The target is an anti-sigma factor antagonist from *Streptomyces*, a protein that counteracts an anti-sigma factor; the sequence shown may be only one domain of it.

Target sequence: MCVASVARVAIRPRTYGGRTGEEEPRVQEPQDSEDGSERITVDAQGSVTVVRPYGEMDIVRAPAFRQALHDALTTEPRPTSVVVDLHHLAFCDSSGLNALLTARILAAEAGQDLRLAGPRRQFLRLLEMTGASDLFPIDQAPPF

The site combines three kinds of surface. Acidic residues, Glu38, Glu56 and Asp58, sit in loops on one side. A nonpolar stretch includes Ile59, Val60 and Phe91 from loops and Leu126 and Met129 from a helix. Polar and basic helical residues, among them Ser94, Ser95, Arg121, Arg125 and Thr130, complete it.

The binder is a 91-residue helical miniprotein.

Starting design: SEAERAERARQQRLADVRGYLATMLRRAGRHPNNPEILELFLGRLKIDRGIVMHVIRDDPSEEFRAAIRKLFNDAIDDAKRMVREAKRRQQ

A model of the two together, with the target as the first chain:
Amino acid sequence: MCVASVARVAIRPRTYGGRTGEEEPRVQEPQDSEDGSERITVDAQGSVTVVRPYGEMDIVRAPAFRQALHDALTTEPRPTSVVVDLHHLAFCDSSGLNALLTARILAAEAGQDLRLAGPRRQFLRLLEMTGASDLFPIDQAPPF
Amino acid sequence: SEAERAERARQQRLADVRGYLATMLRRAGRHPNNPEILELFLGRLKIDRGIVMHVIRDDPSEEFRAAIRKLFNDAIDDAKRMVREAKRRQQ
């Protein structure tokens, strides 16, 4: 049995910030649109953890995003690198950016690496608008 | 030319800010009966105004800086109205 395989399954795929508060799920809901899912997933393989926010990130969702990033950095066994895959993030406001900056500080303090991957055009524009273009290493794609 | 590139960059920045604010207000509008959440959006918009105005502070075009400030001020006014309406609905 491979430890990496067990860790991937046993790490209990974490999902943050789903649509809570809806008590009456409609049978015919247009949730048929998975692109409308506003979730955050966390997947670990070996010493790398990938965090994937989906949808649009705003001040309401930012606490869950911050928690997901914190958990990714601090859950044993701690990864050497956390990669935030931004490909599925259609919009991010400055509160989402602040969550990333907070995570980068936490990672630096712990000797871990925090990287961004696959940001969409809107996120790059947010970095420009806020003067933050040089604050993160950015890859074209996550490792997985 | 340099002047033409600078003006295109300003127009792009205006479009980017306009799109950003539109999305922020649309997301705030999902909470029409929650003044506490709407206050969070309002506070974030005010912070964003300060950040963006600082980033562009040295642009020589006073017109450009004023246009950006107006976009933020209009969005902030919209958010303030949303807060007032939400508070009224709680009565």

Its first two helices hold the interface. In helix 1, binder Asp16 forms a salt bridge with target Arg125, Tyr20 lies against Phe91, Asp93, Leu126 and Met129, and Arg26, Arg27 and Arg30 pair with the acidic loops. In helix 2, binder Phe41 covers Asp58, Ile59 and Val60, Arg44 and Asp48 hydrogen-bond to Ser94, and Val52 and Val55 meet Met129 and Thr130.

Structures and binding effects alike are computed here, not measured. Each variant is compared with the running best, which at first is the starting design.

### Variant 1: R13Y with I37M

This variant carries two changes, R13Y in helix 1 and I37M in helix 2. Together they are predicted to be neutral, and the starting design remains the running best. Before the changes, binder Arg13 only grazes target Glu128 and Met129, and Ile37 only grazes Val60. Afterwards the binder sits differently: Tyr13 rests against target Ala7 and Arg8, and Met37 against Ala108 and Glu109. A plausible reading is that little is lost because the original contacts are so slight, but the pair cannot show what either change does alone.

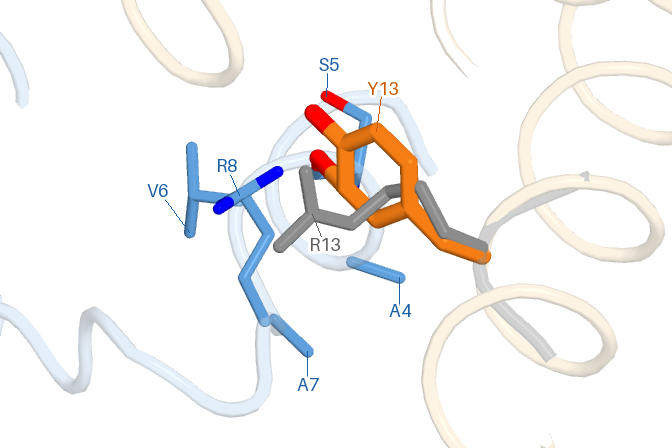
Close-up of R13Y, with the old side chain in gray, the new one in orange and target residues Ala4, Ser5, Val6, Ala7 and Arg8 in blue. Throughout, dashed lines are the polar contacts of just the one model drawn; some don't hold up in repeat predictions, and the text doesn't count them.

### Variant 2: R30Q

The change is R30Q, near the end of helix 1. Predicted affinity falls plainly, so the running best is unchanged. Binder Arg30 forms a salt bridge with target Glu38, although it also lies near the like-charged Arg19. Gln30 keeps no lasting contact with the target. The pose shifts as well, and binder Arg26 loses its salt bridge with Glu56. The likely reason is charge: glutamine is polar but neutral, so it cannot replace a salt bridge to an acid.

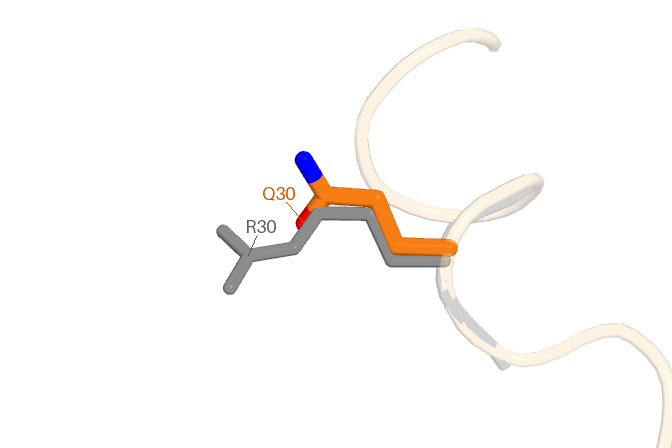
Close-up of R30Q, with the old binder laid onto the new pose and no target residue near enough to be drawn.

### Variant 3: T23N with F41V

Two changes come together, T23N in helix 1 and F41V in helix 2. Computed binding goes up plainly, and this design becomes the running best, so Asn23 and Val41 are carried forward. Asn23 still lies against target Phe91, as Thr23 does. Phe41 covers Asp58, Ile59 and Val60, whereas the smaller Val41 only brushes Ile59. Elsewhere, binder Ile37 now rests on Val60, while Met24 loses Phe91. Less bulk at position 41 may make room for Ile37, but the pair does not reveal which change brings the gain.

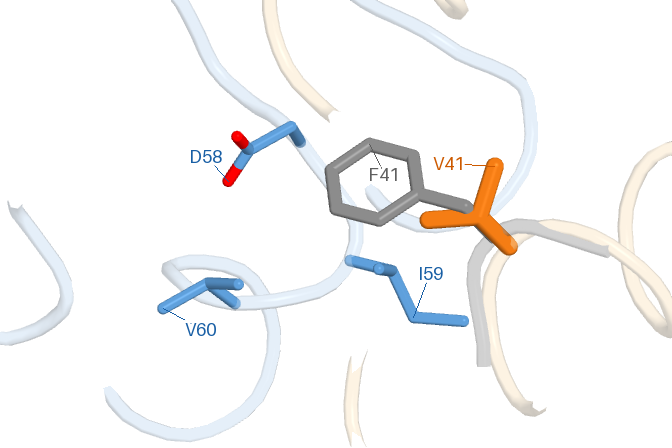
Close-up of F41V beside target residues Asp58, Ile59 and Val60.

### Variant 4: R44S

The change is R44S, in the middle of helix 2. This variant is much less likely to bind, by the model, and is not kept. In the running best, binder Arg44 hydrogen-bonds to target Ser94 and lies along Ser94 and Ser95. For Ser44 the model finds no placement it can trust, so no replacement contact can be described. Serine is short and uncharged, and it probably cannot do the work of the long, positively charged arginine.

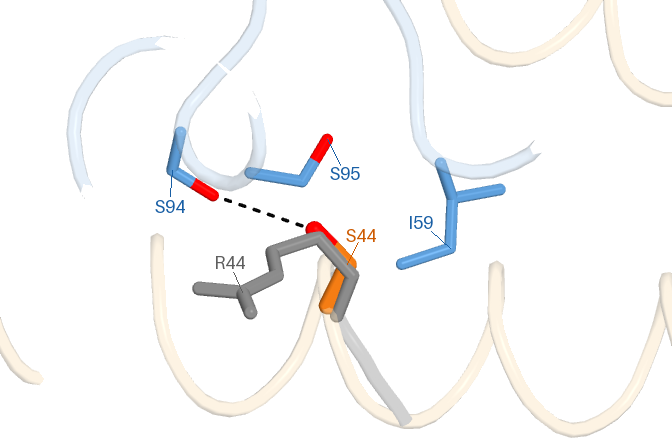
Close-up of R44S beside target residues Ile59, Ser94 and Ser95.

### Variant 5: N23S with R26L

The two changes, N23S and R26L, both fall in helix 1. The combination is predicted to be deleterious, by a plain margin, and the running best stands. Binder Asn23 rests against target Phe91, and Arg26 forms a salt bridge with Glu56. Neither Ser23 nor Leu26 holds a steady contact, and the binder adopts a different pose. Leucine has no charge to offer Glu56, which may contribute, but the shares of the two changes cannot be separated here.

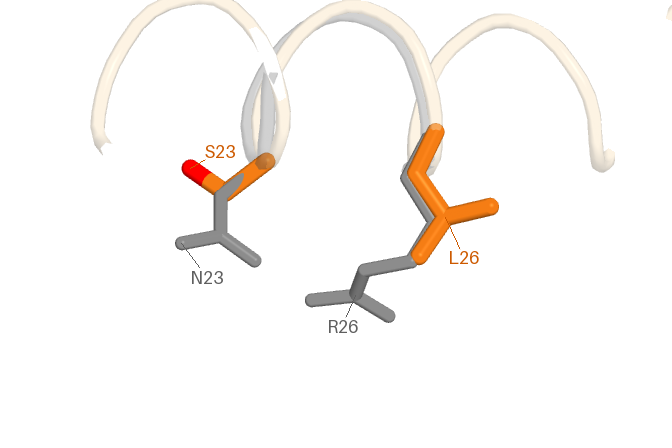
Close-up of N23S and R26L, with the old binder laid onto the new pose and no target residue near enough to be drawn.

### Variant 6: R27L

The change is R27L, in helix 1 facing the acidic loops. Predicted affinity falls by a large margin, and the change is dropped. Binder Arg27 forms salt bridges with target Glu38, Glu56 and Asp58 and also lies against Glu56. In the altered pose, Leu27 instead rests against Glu109. The probable cause is that a nonpolar side chain cannot pair with this cluster of acids.

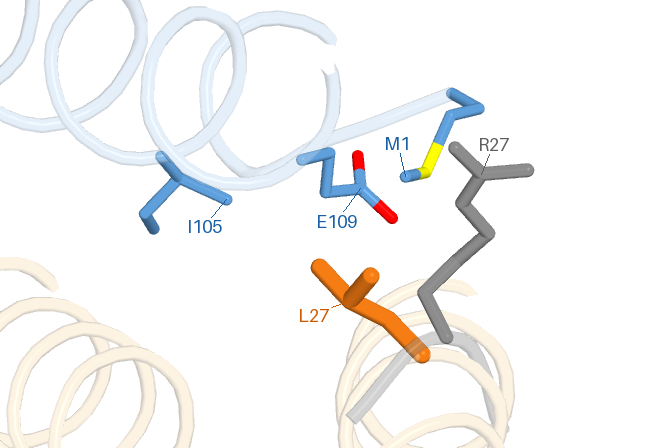
Close-up of R27L, with the old binder laid onto the new pose, beside target residues Met1, Ile105 and Glu109.

### Variant 7: R13V

The change is R13V, a return to the helix 1 position altered in the first variant. Computed binding goes down plainly, leaving the running best in place. Binder Arg13 makes only a glancing contact with target Glu128 and Met129, and Val13 makes no steady one. The pose also differs. So slight a contact does not explain the drop, and loss of arginine's charge is not a sufficient reason, since R13Y with I37M also removes it and is predicted to be neutral.

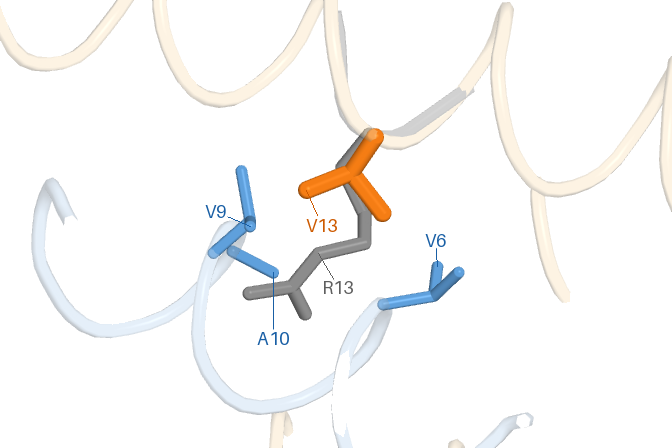
Close-up of R13V, with the old binder laid onto the new pose, beside target residues Val6, Val9 and Ala10.

### Variant 8: R44M

The change is R44M, at the helix 2 position that faces target Ser94 and Ser95. It is predicted to be strongly deleterious and is not carried forward. Arg44 supplies a hydrogen bond to Ser94 and contact with both serines; Met44, like Ser44, has no placement the model trusts. Methionine is long but uncharged and nonpolar, so length alone probably does not suffice beside these polar residues.

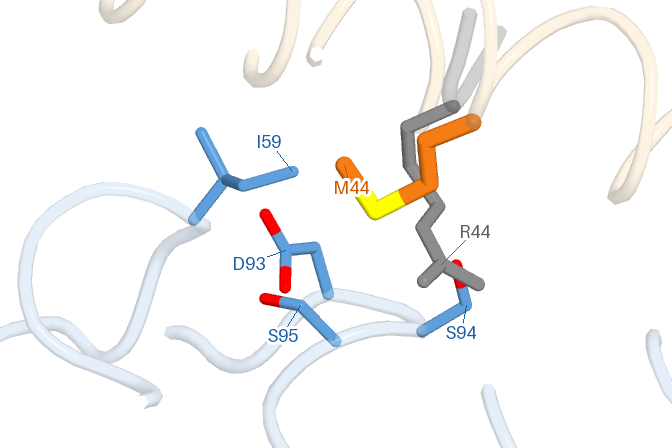
Close-up of R44M beside target residues Ile59, Asp93, Ser94 and Ser95.

### Variant 9: Q12M

The change is Q12M, near the start of helix 1. By the model, the variant is far less likely to bind, and the running best stays as it is. Binder Gln12 only skims target Arg125, and Met12 has no steady contact. Elsewhere, Arg27 gains contact with Asp58. Exchanging a polar side chain for a nonpolar one near a charged arginine is unlikely to help, but the small contact lost does not account for so large a fall.

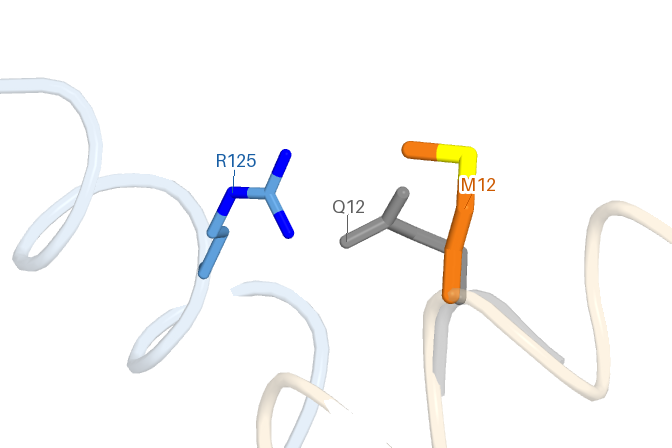
Close-up of Q12M beside target residue Arg125.

### Variant 10: R27Y with H31N

This variant joins R27Y in helix 1 to H31N in the loop that follows. Predicted affinity falls steeply, and neither change is kept. Arg27 loses its salt bridges with target Glu38, Glu56 and Asp58; Tyr27 only lies against Asp58. Binder His31 rests on Val60, while Asn31 has no steady contact, and the pose shifts. Tyrosine's lack of positive charge offers a likely reason for part of the loss, but this pair alone cannot divide the blame.

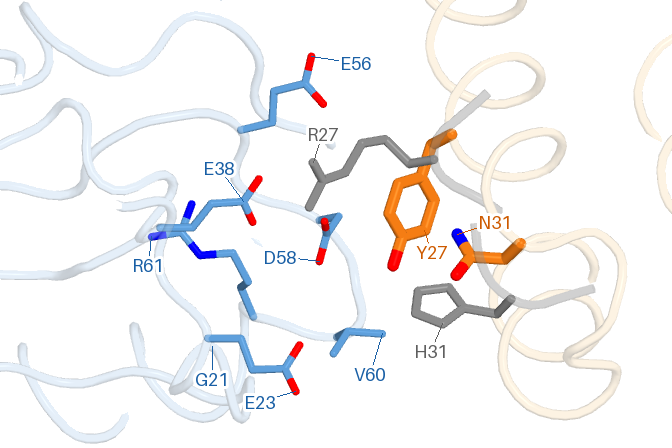
Close-up of R27Y and H31N beside target residues Gly21, Glu23, Glu38, Glu56, Asp58, Val60 and Arg61.

### Variant 11: R27Y

Here R27Y is the only change. It is predicted to be highly deleterious by itself, and the running best holds. Tyr27 again lies against target Asp58 without the salt bridges of Arg27. The pose shifts, binder Met24 gains Phe91, and His31 loses Val60 even though it is unaltered. An aromatic ring can cover an acid but cannot neutralize it, which probably matters here. The single change is enough for a large loss, so the effect of H31N remains unknown.

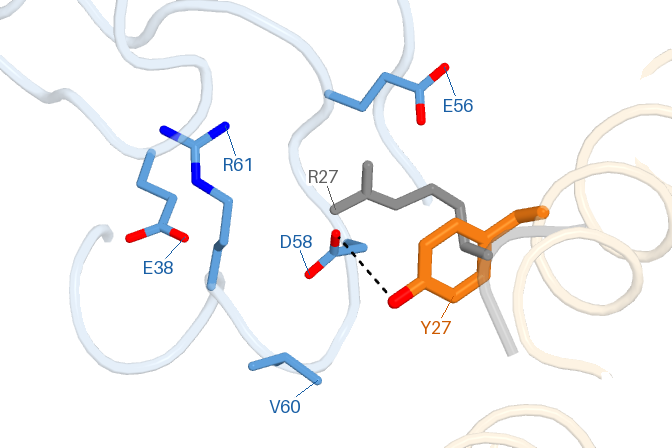
Close-up of R27Y beside target residues Glu38, Glu56, Asp58, Val60 and Arg61.

### Variant 12: D16E

The change is D16E, in helix 1, which keeps the negative charge and lengthens the side chain. Computed binding nevertheless drops sharply, and Asp16 stays. Both residues lie against target Arg125, form a salt bridge with it and sit near the like-charged Glu128. Binder Arg27 also gains contact with Asp58. The contacts therefore do not explain the result; the extra length may fit less well, but that is only a guess.

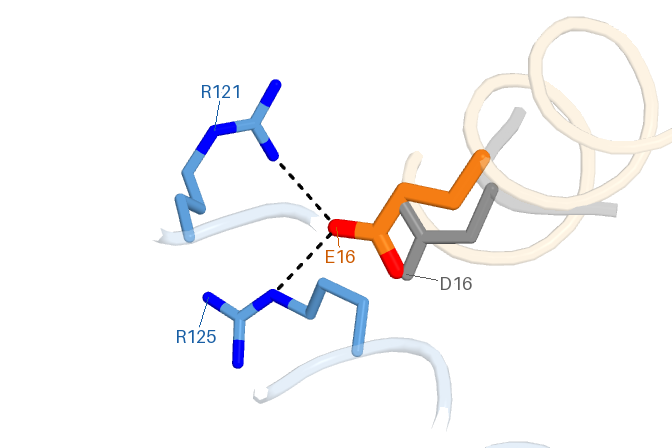
Close-up of D16E beside target residues Arg121 and Arg125.

### Variant 13: V55N

The change is V55N, toward the end of helix 2. The variant is less likely to bind, by the model, with a plain drop, and it is set aside. Binder Val55 rests against target Thr130; Asn55 keeps no steady contact, and the pose is different. Asparagine is more polar than valine and probably gains less from burial against Thr130.

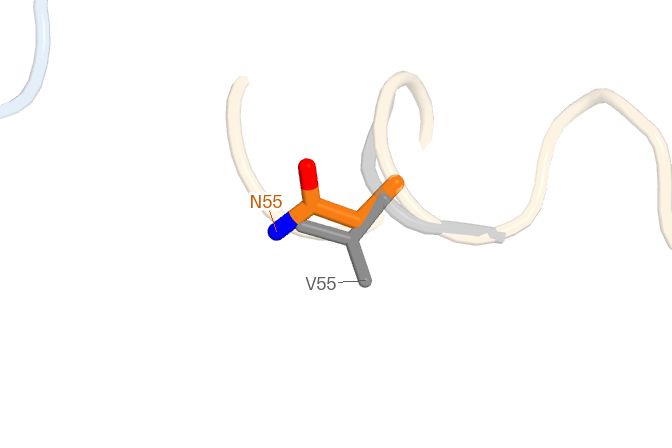
Close-up of V55N, with the old binder laid onto the new pose and no target residue near enough to be drawn.

### Variant 14: R26Y

The change is R26Y, in helix 1. A large fall in predicted affinity follows, so Arg26 remains in the running best. Arg26 forms a salt bridge with target Glu56, while Tyr26 makes no steady contact. Arg27 gains contact with Asp58 and Phe91, yet this does not rescue the variant. The likely reason is the lost positive charge opposite Glu56.

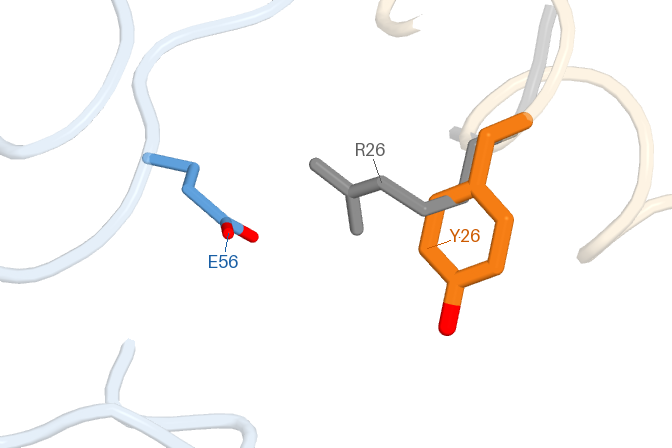
Close-up of R26Y beside target residue Glu56.

### Variant 15: R44H

The change is R44H, again in helix 2. It is predicted to be strongly deleterious, and the running best is unaltered. His44 keeps the hydrogen bond to target Ser94 and the contact with Ser94 and Ser95, and adds a hydrogen bond to the backbone of Ser95. Arg27 gains Asp58, but binder Leu40 loses Ile59. The local contacts do not explain the fall. Histidine is shorter than arginine and usually carries less positive charge, which may matter.

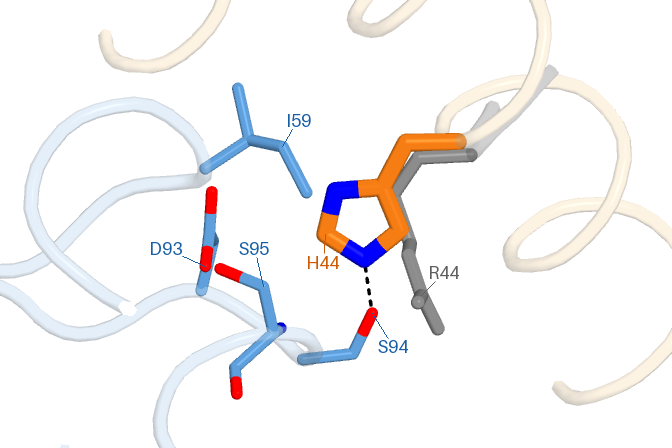
Close-up of R44H beside target residues Ile59, Asp93, Ser94 and Ser95.

### Variant 16: N23P

The change is N23P, within helix 1. Computed binding goes down by a large margin, and Asn23 is retained. Pro23 still lies against target Phe91. Other contacts even increase: binder Arg13 hydrogen-bonds to the backbone of Glu128, Tyr20 to Ser94, and Met24 touches Phe91. The contacts thus do not show the problem. Proline generally disfavors the interior of a helix, so strain in the binder itself is a likely cause.

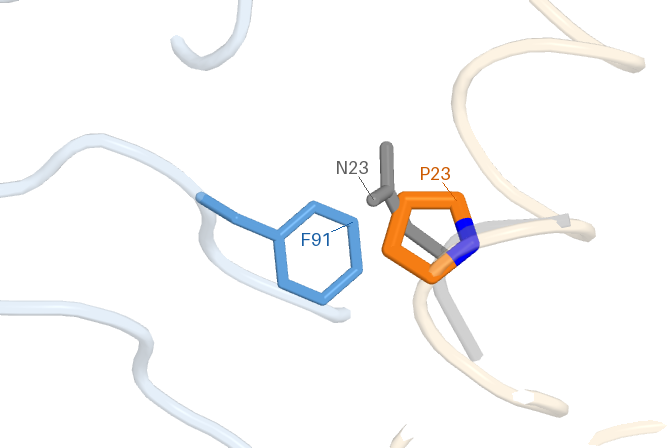
Close-up of N23P beside target residue Phe91.

### Variant 17: R13N

The change is R13N, in helix 1. Predicted affinity falls heavily, and the running best stands. Arg13's faint contact with target Glu128 and Met129 disappears, Asn13 finds no steady partner, and the pose differs. As with R13V, the loss of so minor a contact does not explain the size of the effect.

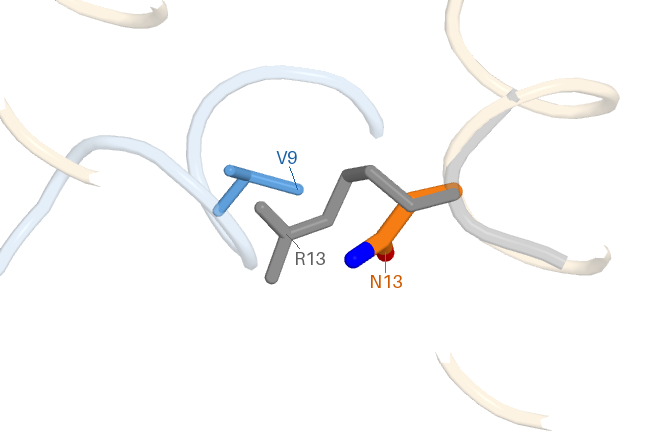
Close-up of R13N, with the old binder laid onto the new pose, beside target residue Val9.

### Variant 18: E36K

The change is E36K, in helix 2, reversing the side chain's charge. It is predicted to be beneficial by a plain margin, and Lys36 joins the running best. Neither Glu36 nor Lys36 has a steady contact with the target, so contacts do not explain the gain. One possible reason is longer-range charge: a positive side chain should suit a target surface rich in acids better than a negative one.

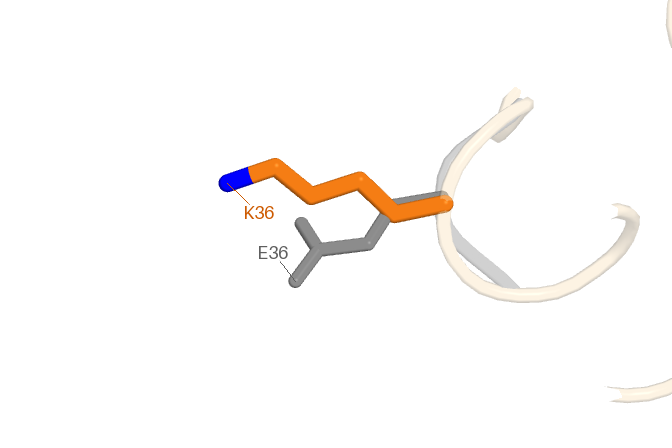
Close-up of E36K, with no target residue near enough to be drawn.

### The best design

The overall best design carries T23N, F41V and E36K, and its predicted affinity is far above that of the starting design.

Final design: SEAERAERARQQRLADVRGYLANMLRRAGRHPNNPKILELVLGRLKIDRGIVMHVIRDDPSEEFRAAIRKLFNDAIDDAKRMVREAKRRQQ

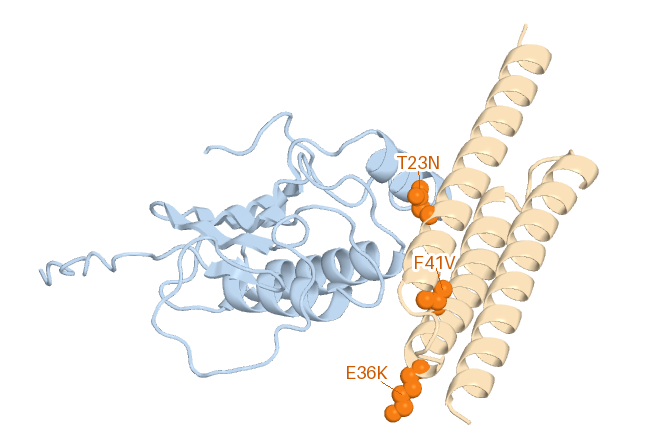
The whole final complex, with the target in pale blue, the binder in pale orange and the side chains that differ from the start as orange spheres.

### What this target wants from a binder

The predictions favor positive charge facing the target's acidic loops. Arg27, which pairs with Glu38, Glu56 and Asp58, is the clearest case: both leucine and tyrosine bring large losses. Arg26 opposite Glu56 also appears important, since tyrosine alone is costly; leucine was tried only alongside N23S. Arg30 is favored over glutamine in the starting design.

At position 44, beside target Ser94 and Ser95, arginine is favored over serine, methionine and histidine. Histidine keeps the local contacts and still fares badly, so a hydrogen bond there is not enough. At position 16, opposite Arg125, aspartate is favored over the longer glutamate.

Nonpolar side chains suit the patch around Ile59, Val60, Met129 and Thr130, where Ile37, Leu40, Ile51, Val52 and Val55 make contact. Only Val55 was tested alone there, and asparagine is worse. Tyr20 spans Phe91, Asp93, Leu126 and Met129, but its importance is untested. Asn23 and Val41 help as a pair, with their separate shares unknown; proline at position 23 is best avoided.

Positions with little or no contact still matter. Gln12 is favored over methionine, and Arg13 over valine and asparagine, for reasons the contacts leave open. Lys36 is favored over glutamate, perhaps through longer-range charge. Overall, the predictions favor keeping the arginines that face the acids, keeping nonpolar side chains on the nonpolar patch, and not judging a change by its contacts alone.